Q: The target is a DUF1904 domain-containing protein: MPFIRFKGFTGPQLEEVVPRITEQFALITNIPRERMKAERHDVQALTPSPASVEILMFQRDQEIHNRIASSMQAILEEADLPDVHIFFNILSPALYYKQGKPLTDYRLD

The starting antibody Fv, numbered sequentially along each chain, is: VH: EVQLVQSGAEVKKPGSSVKVSCKASGYSFNFKFMHWVRQAPGQGLEWIGEILTSHGIAKYNQKFKDRATLTVDKSTSTAYMELSSLRSEDTAVYYCARLPFFLAAAGKHVWGQGTLVTVSS VL: DIQMTQSPSSVSASVGDRVTITCKASQSISKALAWYQQKPGKSPKLLIYKTGNLASGVPSRFSDSGSGTDFTLTISSLQPEDFATYFCQQYDLLPYTFGGGTKVEIK

Backbone model:
């Protein structure tokens, strides 16, 4: 389910980091790597803005979110990418639909 | 100048533990991966694991998962690798390394000098 | 785990020779391969990464090629300082794994 949306990056920047980011994300969350949806979003900043990573996922323990953000920060820093802001957009399983059915039975373990 | 300086050689008995230190300098230690790799005499290289310095999150090669412990001390910019229940086949040179493979960071690829750990059976 | 099979295990060569070393991955690693040089008593030194990218200060006589599973390191004209052991390493997937090494010896 997780969507990982990169804003303010170029394609070449992301080619190098996305494989490592998705690998670490999968290891931390125990979500199969093939379920990660990494996307580059082209944006035009209307005010001075940092690059950002928006992560859409279901709520986990705070420590899991901390580990995701920390590993992502480390990977981006090793690639000498600009200051990047990382934030979570927490979705509800009851409002996430596949084939018209909500995921109310989703288990987070 | 980026440097990784490791602790000195050790001689250990089977069944004991060893803890190797790796002091980093010349770069910002926080939010970095530190890798540990070993090399038995006359043999190839074997990855032990990595640790994320910001939260001390470690990932291990399955071979070492039950015996290896990676830690960091941010106040001294030092990483540690501890290997328990030592056996004679654990005799090797142990390296800490920064292994960034991204184009922008290729010049930051650094290995420590290595620490010989000898386990006499 | 991705197995890296490196060949040959050793080669005897003279200064000026062309030396070729191969590495095979047990599954596709795209171009996520690095080559190292190691001299006795020293830590490994990165030569090439991401197929075709020479590390800083590495002479142009070192080159590599390949993608997917089959990779080659070439030294176009062997120099006295090139007698060493060479390793490939994949970094596509944890655990990182290394080839068994190739010792390049003076004939």

A: All structures and binding changes here are computed predictions, unconfirmed by measurement.

Q: What do heavy A58T and A105S do together?

A: Heavy Ala58, in CDR-H2, has no stable target contact, while heavy Ala105, in CDR-H3, grazes target Glu78. The pair is predicted to boost binding, making this variant the current lead. Thr58 only brushes target Leu27, but Ser105 hydrogen-bonds to the Glu78 backbone. That bond may contribute, though neither substitution is assessed alone.

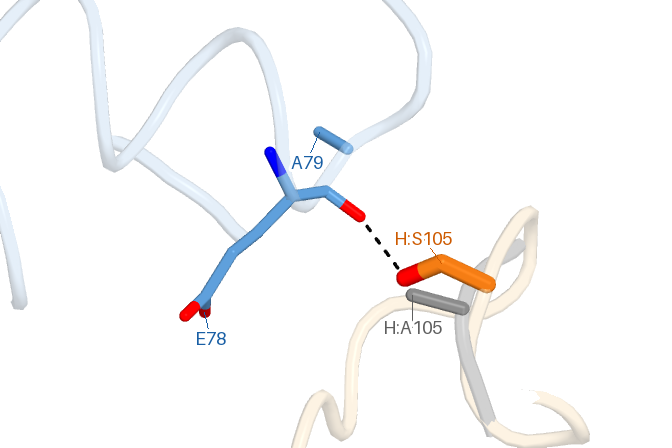
Heavy A105S beside target Glu78 and Ala79, with the old side chain gray, the new one orange and target residues blue. The close-ups each come from a single predicted structure, whose polar contacts are dashed; some don't hold up in repeat predictions, and the text doesn't count them.

Q: What about heavy I57V?

A: Ile57, in CDR-H2, rests against target Ile28 and Arg67. Predicted binding hardly changes, so isoleucine stays. The shorter valine keeps only Arg67, while heavy Lys59 gains contact with target Leu27, perhaps compensating.

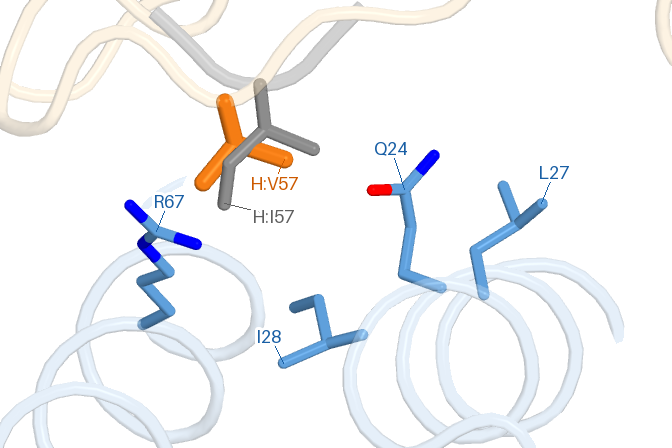
Heavy I57V near target Leu27, Ile28 and Arg67.

Q: And heavy F31N, in CDR-H1?

A: Phe31 lies across target Ser70, Gln73 and Ala74. The substitution is expected to help and joins the current lead. Asn31 sits against Ser70 and hydrogen-bonds to its backbone, suggesting that a small amide suits this largely polar stretch of helix. Nearby, heavy His55 gains a hydrogen bond to target Glu63 and packs against Asn66 instead of Ser70, while heavy Ser54 loses its bond to Ser70.

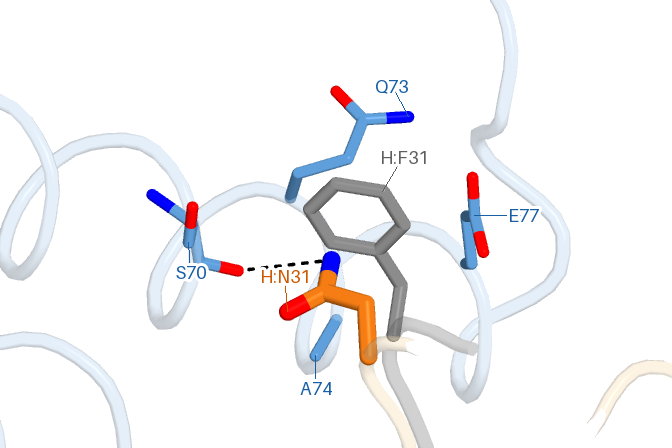
Heavy F31N with target Ser70, Gln73 and Ala74.

Q: How does heavy H55N with heavy S105A fare?

A: His55, in CDR-H2, hydrogen-bonds to target Glu63 and Ser70 and leans on Asn66 and Arg67. Ser105 bonds to the backbone of target Glu78. This variant is predicted to diminish binding sharply and is dropped. It cannot be placed reliably on the target. Alanine lacks the hydroxyl and asparagine may not span histidine's partners, but their effects cannot be separated.

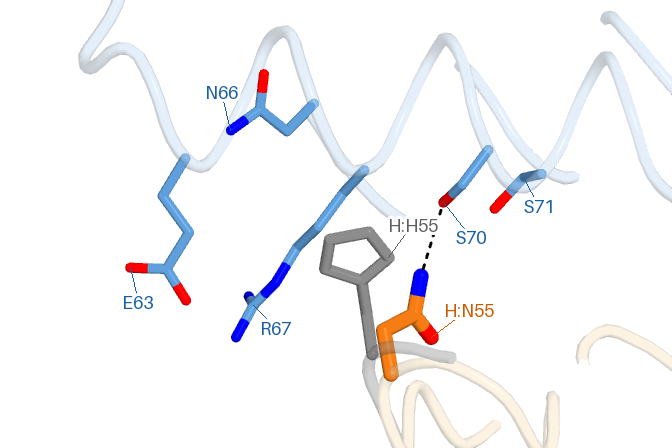
Heavy H55N among target Glu63, Asn66, Arg67 and Ser70.

Q: What happens with heavy K32Y?

A: Lys32, in CDR-H1, forms a salt bridge with target Glu77. Tyrosine is expected to hurt badly, so lysine remains. No trustworthy arrangement of the complex emerges, but losing the charge pair is a plausible cause.

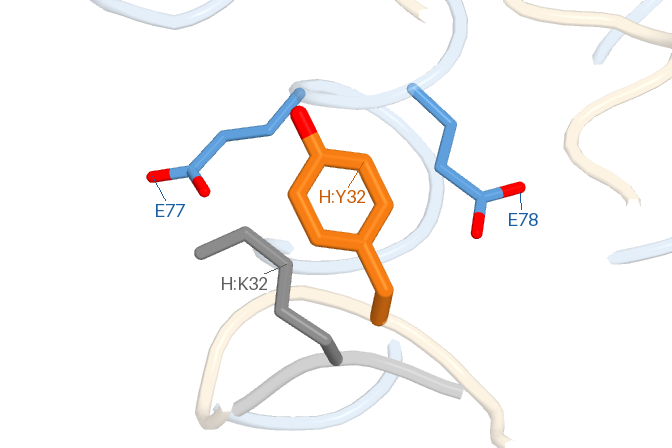
Heavy K32Y overlaid on the current lead's pose, beside target Glu77 and Glu78.

Q: And heavy S105H?

A: Ser105 has its hydrogen bond to the target's Glu78 backbone. Histidine is predicted to make little difference, and serine is kept. The ring lies against target Glu78 and Asp80, which may offset the lost bond.

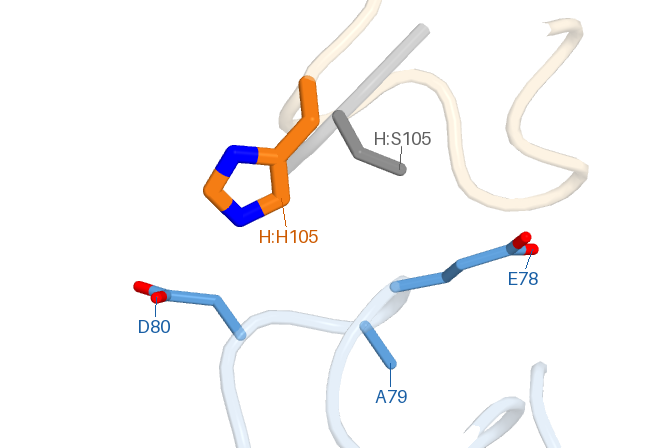
Heavy S105H with target Glu78, Ala79 and Asp80.

Q: What does heavy N31Y do?

A: Asn31 touches target Ser70 and bonds to its backbone. Tyrosine is predicted to diminish binding, so the current lead stands. Like the earlier phenylalanine, it covers target Ser70, Gln73 and Ala74. Heavy Leu52, Ser54 and His55 regain contacts with Ser70, but His55 loses target Glu63 and Asn66. Both aromatic rings seem to favor a less useful contact network than asparagine does.

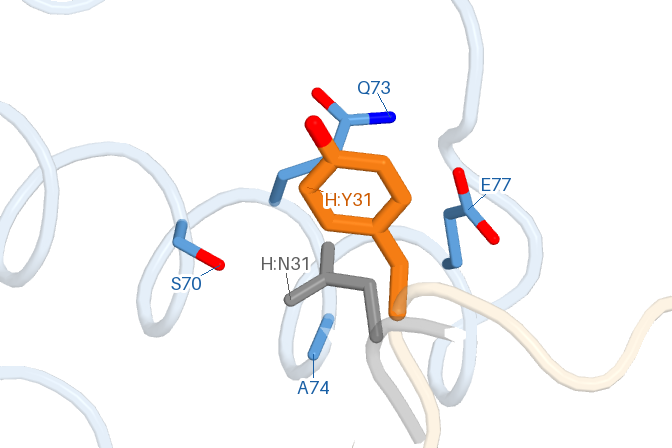
Heavy N31Y beside target Ser70, Gln73 and Ala74.

Q: How about heavy L52F?

A: Leu52, in CDR-H2, nestles against target Ser71. This substitution is expected to hurt severely and is set aside. The modelled complex is too uncertain to give contacts, though a rigid ring may be too bulky this close to the helix.

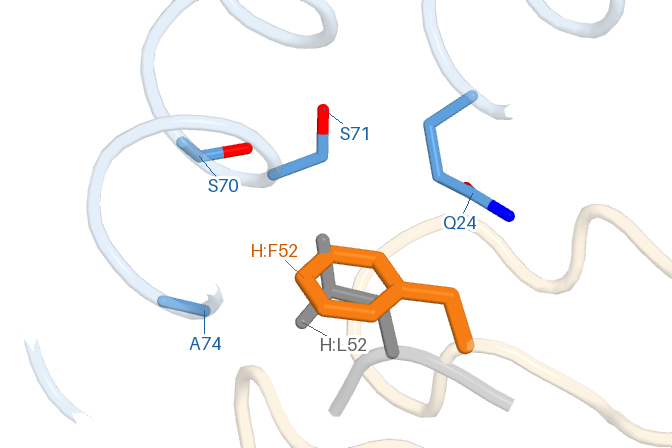
Heavy L52F near target Gln24, Ser70, Ser71 and Ala74.

Q: What about light K50L?

A: Light Lys50, in CDR-L2, makes a salt bridge to target Glu16. Binding is expected to hold steady, and lysine is retained. Leucine only skims Glu16, so this charge pair appears dispensable, perhaps because water competes for both charges.

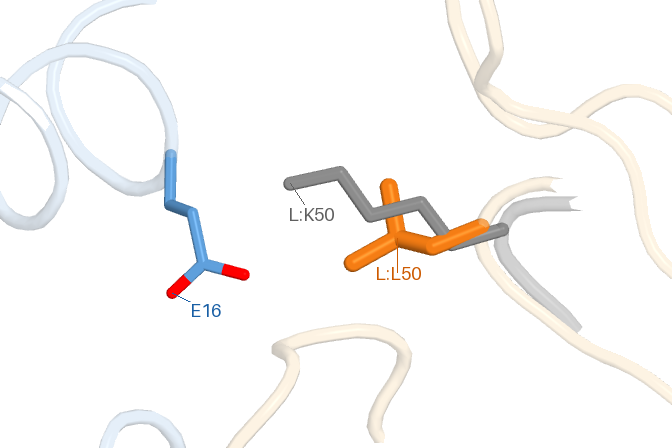
Light K50L beside target Glu16.

Q: And heavy E50L?

A: Heavy Glu50, in CDR-H2, forms a salt bridge with target Arg20 and a hydrogen bond with Gln24. Leucine is predicted to diminish binding greatly, so glutamate stays. The variant has no dependable placement, but a hydrocarbon side chain can supply neither interaction, which probably explains the loss.

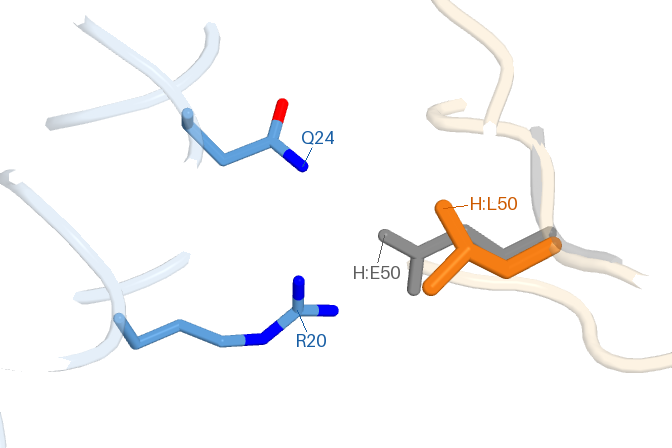
Heavy E50L overlaid on the current lead's pose, with target Arg20 and Gln24.

Q: What comes of heavy T58Y?

A: Thr58 just brushes target Leu27. The prediction is essentially level, leaving threonine in place. Tyrosine touches Leu27 just as lightly, and despite some reshuffling at heavy Leu52 and His55, the position looks peripheral.

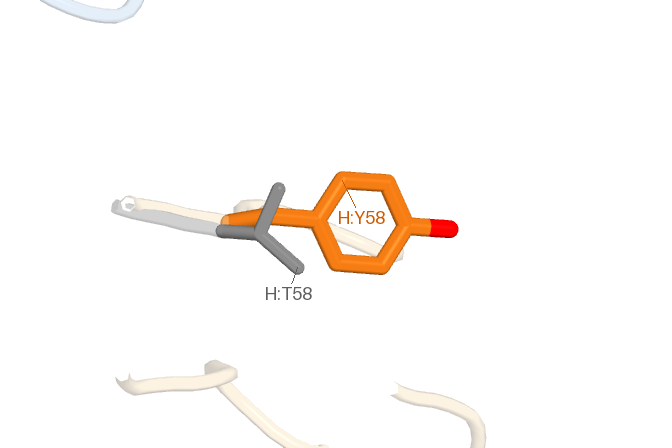
Heavy T58Y, with no target residue close enough to draw.

Q: And light Y96F?

A: Tyr96, in CDR-L3, has a glancing contact with target Arg20. Removing its hydroxyl is expected to be neutral, and the current lead is unchanged. Phenylalanine makes no lasting contact and heavy Lys59 loses target Leu27, suggesting that neither contact contributes much.

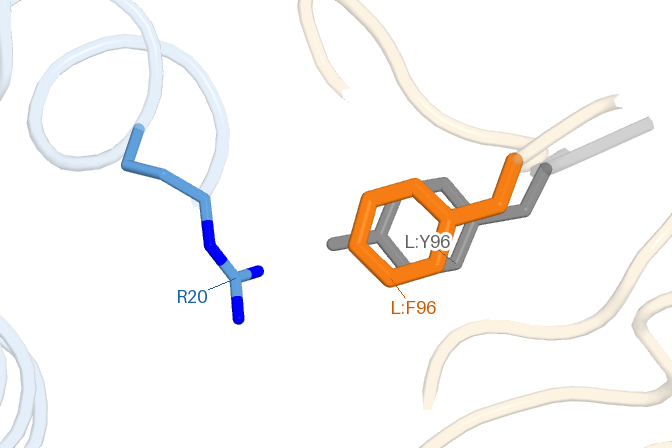
Light Y96F near target Arg20.

Q: What does heavy P100L do?

A: Pro100, in CDR-H3, scarcely reaches target Glu78 in the current lead. Leucine is predicted to boost binding and is carried forward. It packs against Glu78, as heavy Ser105 now does too, and heavy Ala104 gains contact with target Ala79. A longer side chain and a freer backbone may let the loop settle around the end of this helix.

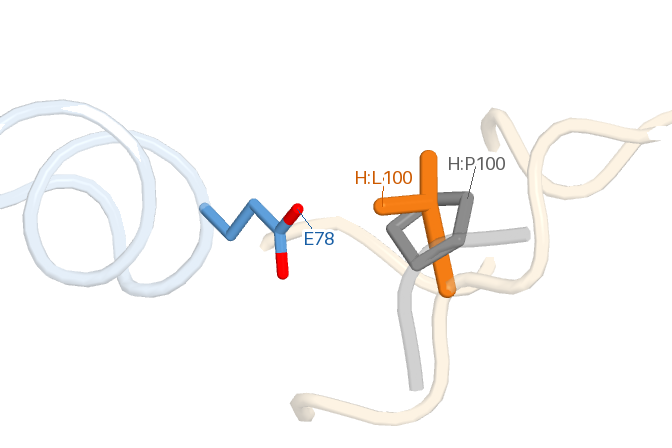
Heavy P100L beside target Glu78.

Q: How does heavy E50W fare?

A: Glu50 holds target Arg20 and Gln24 through its carboxylate. Tryptophan is expected to hurt greatly and is not adopted. It lies against target Gln24 and Leu27 without either polar bond, while heavy Phe102 loses target Ile75 and heavy Ala104 loses Ala79. As with leucine, hydrophobic bulk seems a poor replacement for the charge.

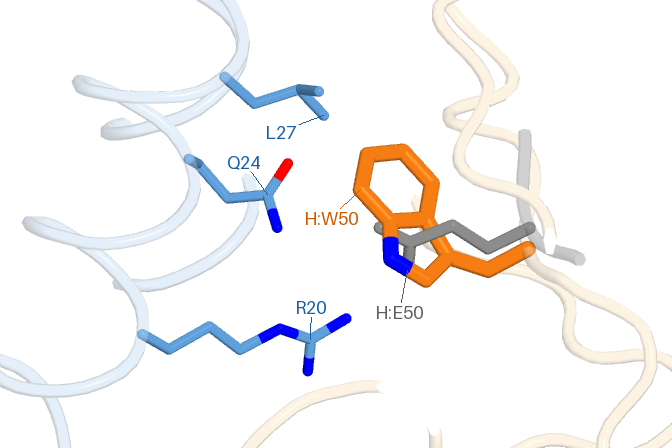
Heavy E50W with target Arg20, Gln24 and Leu27.

Q: What about light L93E?

A: Leu93, in CDR-L3, grazes target Glu23 and Arg33. No clear change in binding is predicted, so leucine remains. Glutamate makes the same faint contacts, with no salt bridge to Arg33. Heavy Leu52 picks up target Ser70, apparently to little effect.

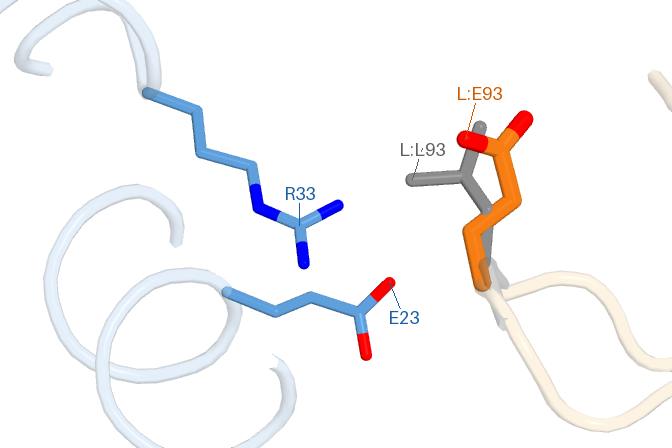
Light L93E near target Glu23 and Arg33.

Q: And heavy T58V together with heavy R98Q?

A: Thr58 brushes target Leu27. Arg98, in CDR-H3, pairs with target Glu78 in the starting design but only skims it in the current lead. The combination is predicted to diminish binding, and neither substitution is kept. Val58 still brushes Leu27, Gln98 has no stable contact, and heavy Phe102, Ala104 and Ser105 lose packing on target Ile75, Ala79 and Glu78, respectively. Arginine may support the loop beside this acidic patch, but its role is not isolated.

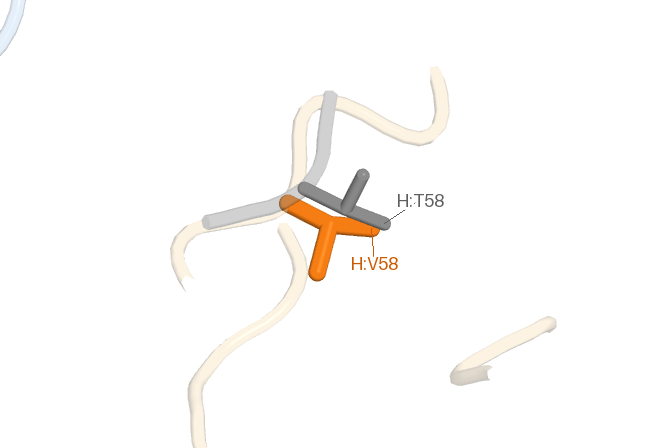
Heavy T58V, with no target residue within drawing range.

Q: What happens with heavy H55G plus light D92I?

A: Heavy His55 engages target Glu63, Asn66, Arg67 and Ser70, whereas light Asp92, in CDR-L3, barely meets target Arg33. Together the substitutions are expected to hurt substantially, and both are discarded. Neither new residue keeps a steady contact, and the antibody shifts. Heavy Asn31 and Ala104 lose packing, and heavy Lys32 loses its bridge to target Glu77. Removing histidine's network is a plausible cause, though the light substitution may contribute.

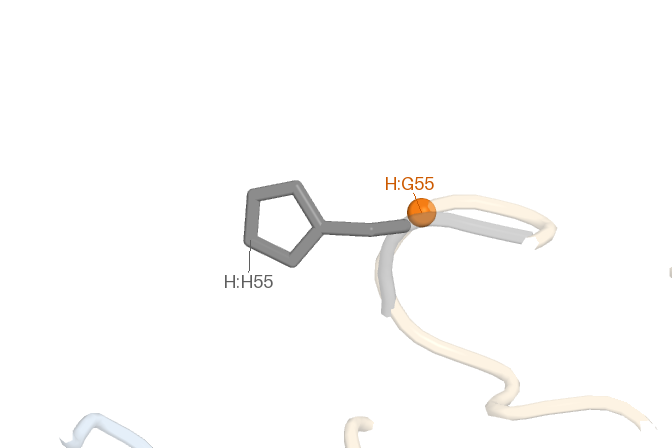
Heavy H55G, with the current lead overlaid on the variant's pose and no target residue close enough to draw.

Q: Which variant ranks highest overall?

A: The one carrying heavy F31N, A58T, P100L and A105S, which together are predicted to boost binding greatly over the start, with a confidently modelled interface. Its sequence is: VH: EVQLVQSGAEVKKPGSSVKVSCKASGYSFNNKFMHWVRQAPGQGLEWIGEILTSHGITKYNQKFKDRATLTVDKSTSTAYMELSSLRSEDTAVYYCARLLFFLASAGKHVWGQGTLVTVSS VL: DIQMTQSPSSVSASVGDRVTITCKASQSISKALAWYQQKPGKSPKLLIYKTGNLASGVPSRFSDSGSGTDFTLTISSLQPEDFATYFCQQYDLLPYTFGGGTKVEIK

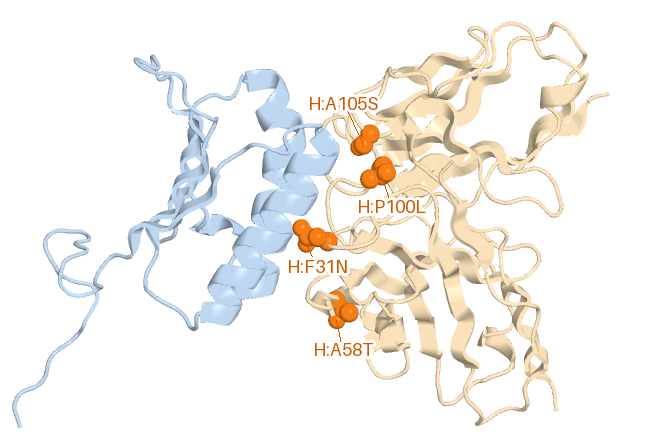
The whole final complex, with the target pale blue, the antibody pale orange and side chains that differ from the start as orange spheres.

Q: What does this target want from a binder?

A: The predictions favor matched polar contacts along its helices, mostly from the heavy chain: acidic Glu50 for target Arg20 and Gln24, basic Lys32 for target Glu77, and a small amide, Asn31, for target Ser70. Heavy His55 and Arg98 also look worth keeping, though that evidence comes from paired substitutions.

For packing, they favor leucine at heavy 52 against target Ser71 and at heavy 100 against target Glu78, with serine or histidine at heavy 105. Heavy Phe33 and Phe102 make broad modelled contacts but are never varied. Heavy 57 and 58 and light 50, 93 and 96 tolerate the single substitutions examined.

The predictions argue against aromatic rings at heavy 31, 32 and 52, and against trading the charge at heavy 50 for hydrophobic bulk.